A loop tryptophan, one of three tryptophans in a site that also spans strands and a charged helix, marks this binding surface on ClpS, the ATP-dependent Clp protease adapter protein from Mycobacteriales.

Target sequence: MGLCNTNLTLSAAQATPEAVEYTEILEAEDRPWVTVVWDDPVNLMHYVTYIFQKLFGYSKAKATELMLQVHNEGKAVVSSGSRDKMEHDVRRLHAAGLWATMQRDD

Starting nanobody: QVQLQESGGGLVQAGGSLRLSCTTSGRTSSLDVVSWFRQAPGEEREFVGAIRLIGDRTYYADSVKGRFTISRDNAKNTFYLQMNSLKTEDTAVYYCAAAKEFLSIDDEYFDYWGQGTQVTVSS

In silico complex, binder last:
Amino acid sequence: MGLCNTNLTLSAAQATPEAVEYTEILEAEDRPWVTVVWDDPVNLMHYVTYIFQKLFGYSKAKATELMLQVHNEGKAVVSSGSRDKMEHDVRRLHAAGLWATMQRDD
Amino acid sequence: QVQLQESGGGLVQAGGSLRLSCTTSGRTSSLDVVSWFRQAPGEEREFVGAIRLIGDRTYYADSVKGRFTISRDNAKNTFYLQMNSLKTEDTAVYYCAAAKEFLSIDDEYFDYWGQGTQVTVSS
Repeated sequence: MGLCNTNLTLSAAQATPEAVEYTEILEAEDRPWVTVVWDDPVNLMHYVTYIFQKLFGYSKAKATELMLQVHNEGKAVVSSGSRDKMEHDVRRLHAAGLWATMQRDD
Repeated sequence: QVQLQESGGGLVQAGGSLRLSCTTSGRTSSLDVVSWFRQAPGEEREFVGAIRLIGDRTYYADSVKGRFTISRDNAKNTFYLQMNSLKTEDTAVYYCAAAKEFLSIDDEYFDYWGQGTQVTVSS
């Protein structure tokens, strides 16, 4: 914890020499979150590419790469950041008609 | 304010089928999503599938896609999980859950939970 809960154990900082007990530590204040877009047969590939460029500012090449990952692998991570920012990104994607969710990247 | 009750669990042989039900009551008009989760012993609870209530669009985890189907019967306030081609790795306690806003498949984003129903698939 430092540790306090909800969270906090061996985050990126490697601040625990052993054995620190366990638990408690609180979360690192902002564990990274990601927004994942999932394949959805109703959305055309060109539309998905366009939305990735529009909402996230990607180049056409990067947006196409992500869209192909969604199409071929079933999902792709399209942004990362704080919990609040990812909630905002999910809401924008839903408003554009895409299936998206967020999750912690741990 | 929203209550969920699962039923229909039981023992079934591999390759068989089973249908689970989730009956909802209370202020269900505010819900955006109903989802099914499952938890095998010693594992974390995992997402199985969801139905968004606007448009009845359904979504499934890769491990069950093509074998499981979610549907609803509005007249009975009930959601179903039809499980076909069951495998022993489908053995788990199955939960239905609901949320006012579908932001995540992570269980912490679901506000309302049923008590769970056991499904056991024997080989």

All structures and binding effects here are computed predictions, not measurements. Numbering runs sequentially along each chain, not by an antibody scheme. Each trial mutates the reference, the best binder so far, which is initially the starting nanobody.

Problem. In CDR3, binder Tyr109 lies against target Trp33 and Met102 and hydrogen-bonds to Arg83 and Glu87. True or false: Y109K is predicted to bind less tightly than the reference.

Solution. True, far less tightly. Lysine forms a salt bridge with target Glu87 but sits near the positive Arg83. Repulsion and lost aromatic packing probably outweigh the bridge.

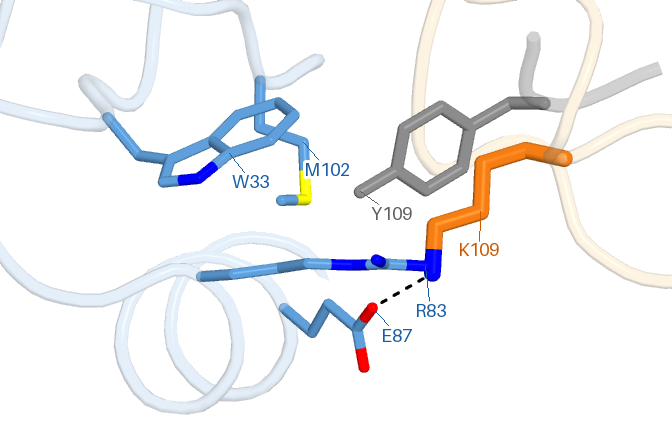
Y109K, with the old side chain gray, the new one orange, and target Trp33, Arg83, Glu87 and Met102 blue. Each close-up shows one of several predicted models, with close polar atoms joined by dashes; the discussion ignores those that don't recur across predictions.

Problem. Binder Leu103, in CDR3, rests on the target helix at Glu87, Val90 and Arg91, and shares a backbone hydrogen bond with target Met102. Is the L103W version a better binder?

Solution. No, it is predicted to be much poorer. No reliable pose emerges; tryptophan may be too bulky here.

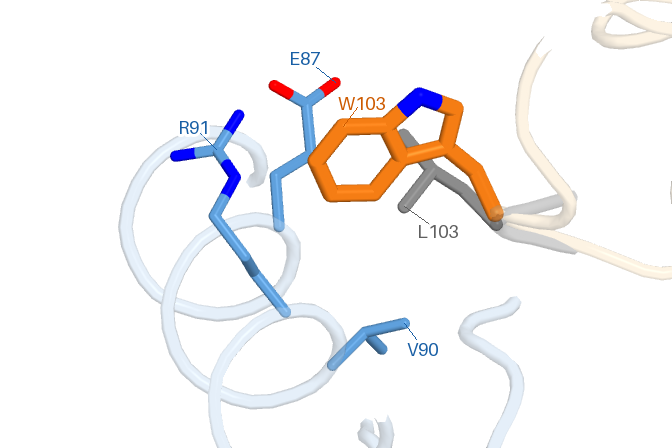
L103W beside target Glu87, Val90 and Arg91.

Problem. Binder Ser104, in CDR3, touches target Met102 and hydrogen-bonds to its backbone. Is binding diminished by S104D?

Solution. Yes, predicted binding is greatly diminished, and the binder's placement becomes uncertain. A charged carboxylate plausibly fits poorly so near the target's backbone.

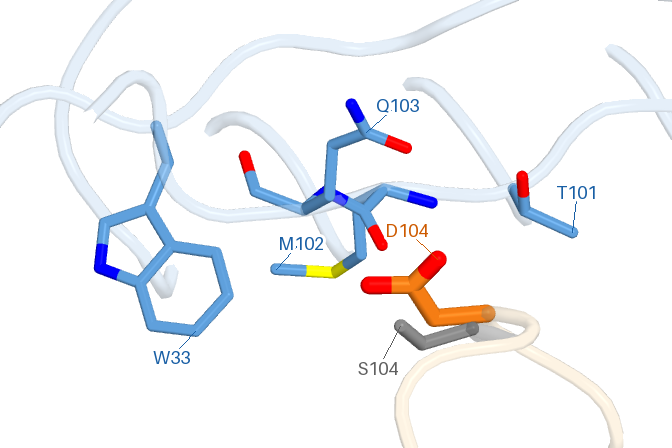
S104D laid onto the reference pose, with target Trp33, Thr101, Met102 and Gln103.

Problem. L103V+Y109K shortens the leucine on the target helix and replaces the tyrosine beside target Trp33. Which way does affinity shift?

Solution. Sharply downward, by prediction, with no dependable pose. Y109K is damaging alone, so valine's own effect is unknown.

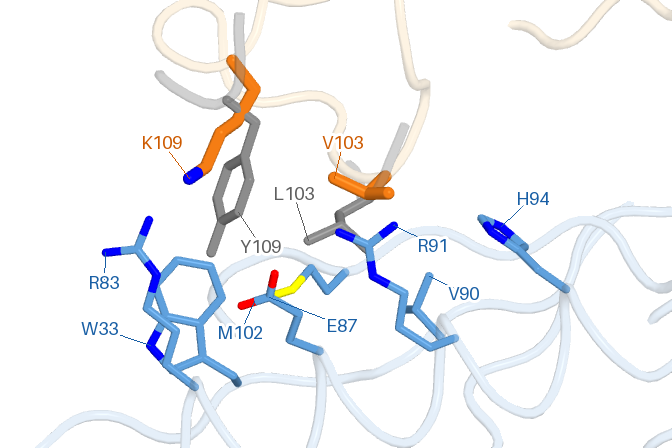
L103V+Y109K near target Trp33, Arg83, Glu87 and Val90.

Problem. Binder Phe102, in CDR3, contacts target Thr101, while the neighboring leucine meets the helix. Does F102L+L103A compromise binding?

Solution. Yes, the model predicts a severe loss and cannot place the binder with confidence. Alanine may be too short to cover the helix, though neither mutation is isolated.

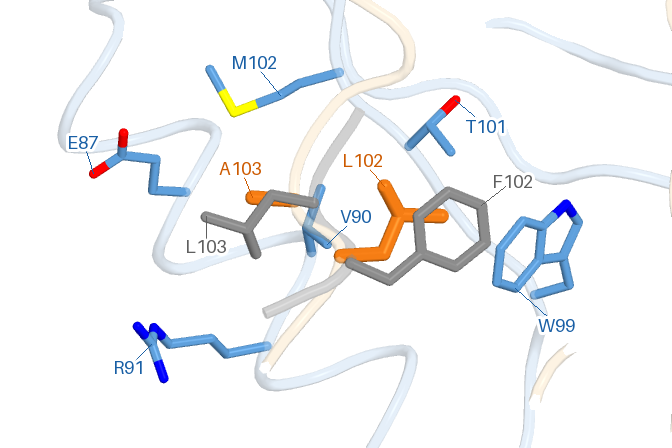
F102L+L103A near target Val90, Arg91, Trp99 and Thr101.

Problem. S104N+Y109F enlarges the serine bonded to target Met102 and removes the tyrosine hydroxyl facing target Arg83 and Glu87. How is binding affected?

Solution. Very negatively, in the prediction. Asparagine keeps the hydrogen bond and phenylalanine still meets target Trp33, but both lose their packing against Met102. The larger residue at 104 may displace the loop.

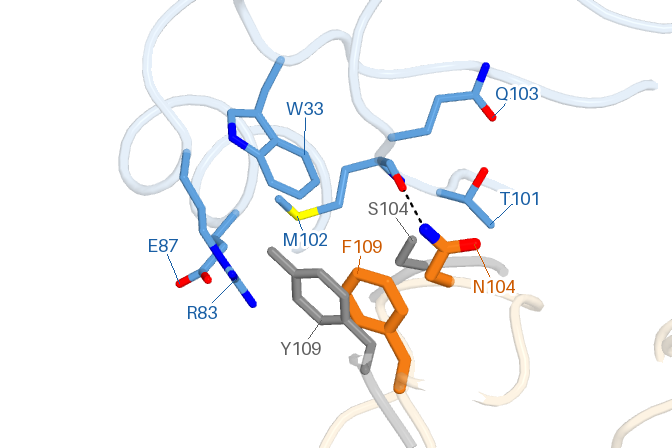
S104N+Y109F near target Trp33, Arg83, Glu87 and Met102.

Problem. F102L+Y109F replaces the ring touching target Thr101 and removes the hydroxyl facing target Arg83 and Glu87. True or false: this variant binds less tightly.

Solution. False; it is predicted to bind more tightly and becomes the reference. Binder Leu102 meets target Trp99, and Phe109 nestles against target Trp33, Arg83 and Met102. A ring apparently suffices there without hydrogen bonds. Neither mutation earns sole credit, but the result points to L103A and S104N as the likelier causes of the previous two losses.

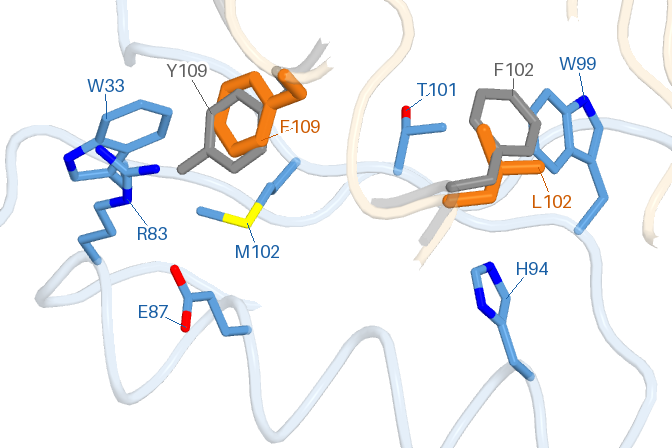
F102L+Y109F near target Trp33, Arg83, Trp99 and Met102.

Problem. In CDR3, binder Ile105 now touches target Trp38 and Trp99, while binder Asp106 has no steady partner. Is I105Y+D106M a better binder than the reference?

Solution. Yes, it is predicted to be better, and both mutations are carried forward. Tyrosine lies against target Trp38 and Thr101 and hydrogen-bonds to Trp99; methionine reaches target Trp33 and Gln103. The broader contact probably helps, though their shares are unknown.

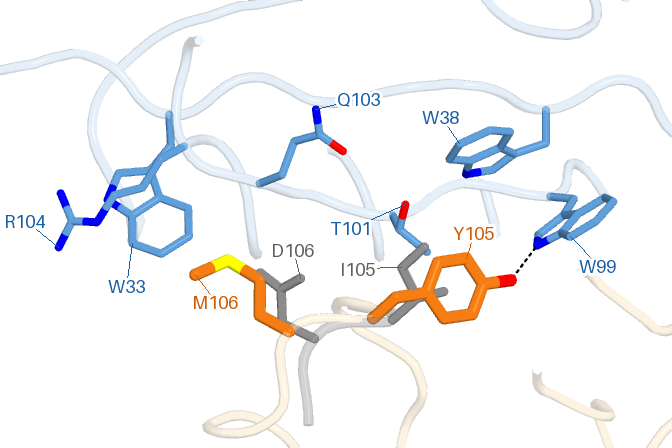
I105Y+D106M near target Trp33, Trp38, Trp99 and Gln103.

Problem. Binder Arg57 in CDR2 and Glu101 in CDR3 form salt bridges with target Asp40 and Arg91, respectively. Is binding diminished by R57Y+E101Y?

Solution. Yes, modelled binding is diminished. Binder Tyr57 contacts target Pro41 and Trp99, while binder Tyr101 contacts target Arg91 and hydrogen-bonds to His94. These gains seem not to repay the lost salt bridges.

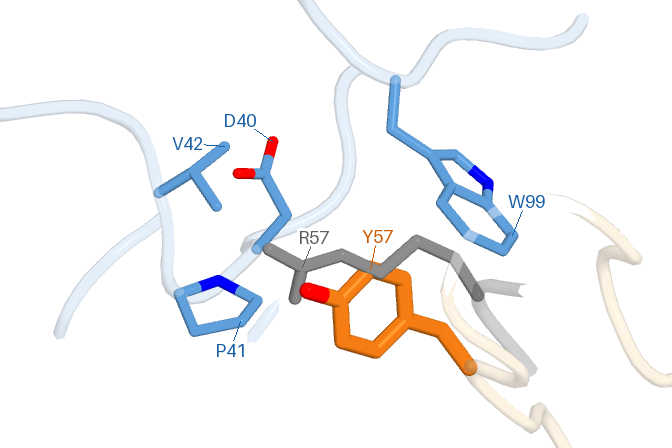
R57Y beside target Asp40, Pro41, Val42 and Trp99.

Problem. Binder Leu102 now touches target Thr101, and binder Tyr105 engages target Trp38, Trp99 and Thr101. Predict the direction in which L102P+Y105M shifts affinity.

Solution. Downward; expected affinity drops steeply. Proline meets target Trp99, while methionine keeps tyrosine's packing partners but loses its hydrogen bond. That loss, or proline's constraint on the backbone, could be responsible.

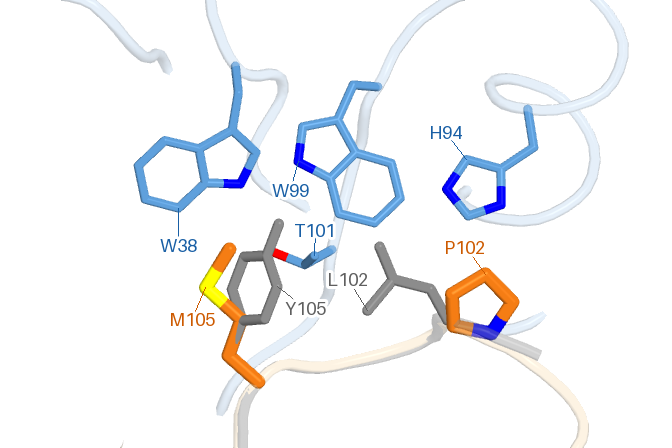
L102P+Y105M near target Trp38, His94, Trp99 and Thr101.

Problem. L102H changes only the leucine resting on target Thr101. Does it compromise binding?

Solution. Yes, heavily, according to the prediction. Histidine settles against target Trp99, and binder Tyr59 loses contact with target Trp38. Leucine also meets Trp99 in an earlier reference, so histidine's polarity may matter more than its partner.

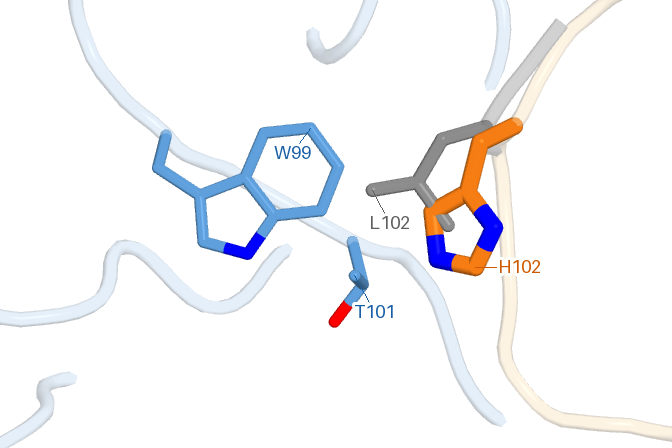
L102H beside target Trp99 and Thr101.

Problem. Binder Tyr59, in CDR2, lies against target Trp38 and Trp99, and binder Met106 against target Trp33 and Gln103. How is binding affected by Y59I+M106W?

Solution. Negatively, as modelled. Both positions keep their partners, and the new tryptophan adds target Arg104, so the contacts do not explain the decline.

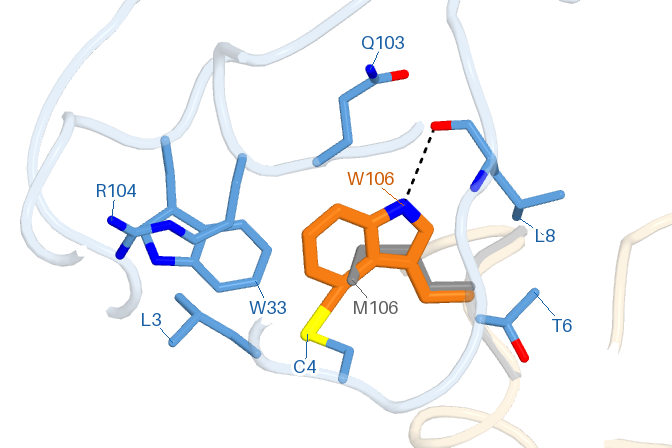
M106W, with the old binder laid onto the new pose, near target Trp33, Gln103 and Arg104.

Problem. Y59K+L102I alters the tyrosine against target Trp38 and Trp99 and the leucine against target Thr101. True or false: it binds less tightly than the reference.

Solution. False; predicted binding is roughly equal, and the reference stays. Lysine keeps contact with target Trp38, perhaps through its hydrocarbon stem, while isoleucine only grazes target Val90 and His94. Why sparser contact costs so little is unclear.

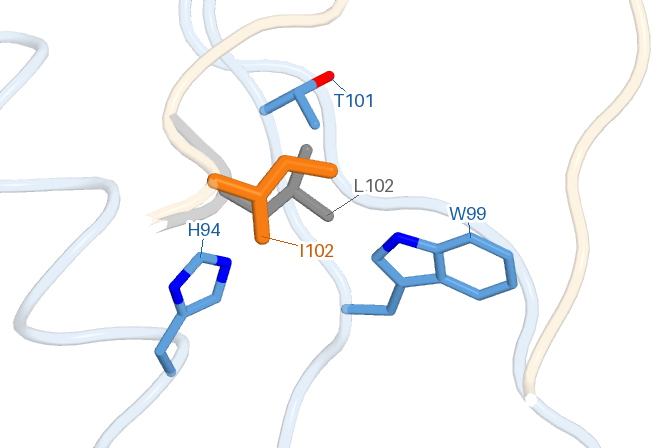
L102I beside target His94, Trp99 and Thr101.

Problem. Binder Leu103 covers the target helix, and binder Phe109 meets target Trp33, Arg83 and Met102. Does L103T+F109W make a better binder?

Solution. No, a far poorer one is predicted. Tryptophan keeps phenylalanine's partners. Threonine retains the backbone bond to target Met102 but leaves the helix, which is the likelier cause, although it is not tested alone.

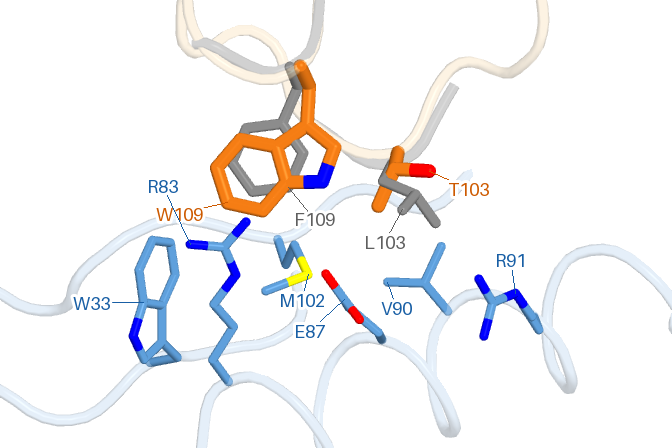
L103T+F109W near target Trp33, Arg83, Val90 and Met102.

Problem. Y59L replaces just the CDR2 tyrosine touching target Trp38 and Trp99. Is binding diminished?

Solution. No, predicted binding is enhanced, and this becomes the reference. Leucine contacts both tryptophans, and binder Arg57 gains contact with target Trp99. The poorer variant containing Y59I shares these contacts, so the benefit may lie in a subtler fit of shape.

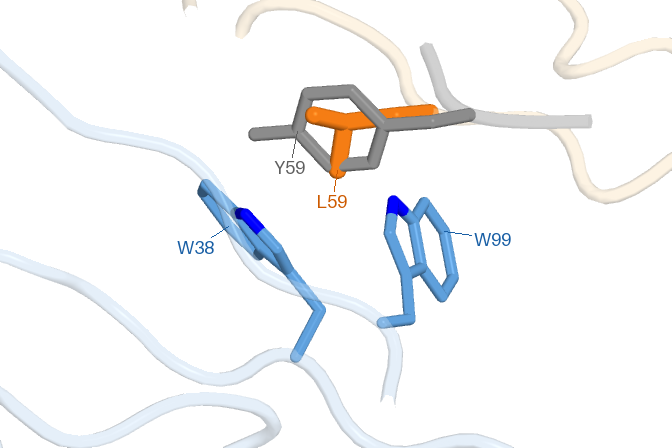
Y59L beside target Trp38 and Trp99.

Problem. L103W+Y105G enlarges the leucine on the target helix and removes the side chain engaging target Trp38, Trp99 and Thr101. Which way does affinity move?

Solution. Far downward, by computation, leaving no trustworthy pose. L103W alone is damaging in the starting nanobody, and glycine probably sacrifices packing as well.

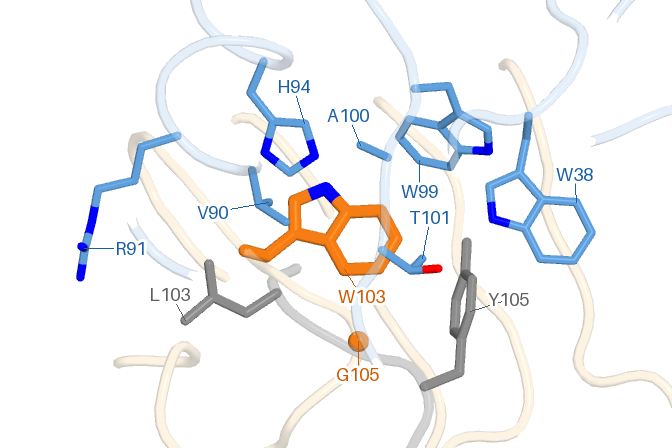
L103W+Y105G near target Trp38, Val90, Arg91 and Trp99.

The best design overall carries Y59L+F102L+I105Y+D106M+Y109F. It is predicted to bind far better than the starting nanobody, with a confidently modelled interface.

Final sequence: QVQLQESGGGLVQAGGSLRLSCTTSGRTSSLDVVSWFRQAPGEEREFVGAIRLIGDRTLYADSVKGRFTISRDNAKNTFYLQMNSLKTEDTAVYYCAAAKELLSYMDEFFDYWGQGTQVTVSS

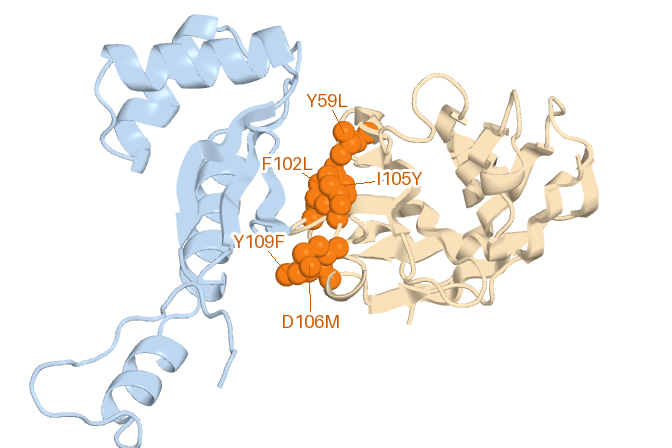
The final complex, with the target pale blue, the binder pale orange and the mutated side chains as orange spheres.

The predictions favor an interface carried by CDR3 around target Met102. Binder Leu103 and the small Ser104 hydrogen-bond to that residue's backbone, with the leucine also covering the helix. Around them, the favored binder has tyrosine at 105 and leucine at 59 for target Trp38 and Trp99, methionine at 106 and phenylalanine at 109 for target Trp33, and an aliphatic residue such as leucine at 102. Several of these preferences rest on paired mutations. Binder Arg57, Glu101 and Glu108 supply salt bridges to target Asp40, Arg91 and Arg83, respectively.

The predictions disfavor lysine at binder position 109, histidine at 102, aspartate and probably asparagine at 104, and trading the charges at both 57 and 101 for tyrosines. Above all, they favor leaving binder Leu103 in place, since every variant that changes it fares far worse.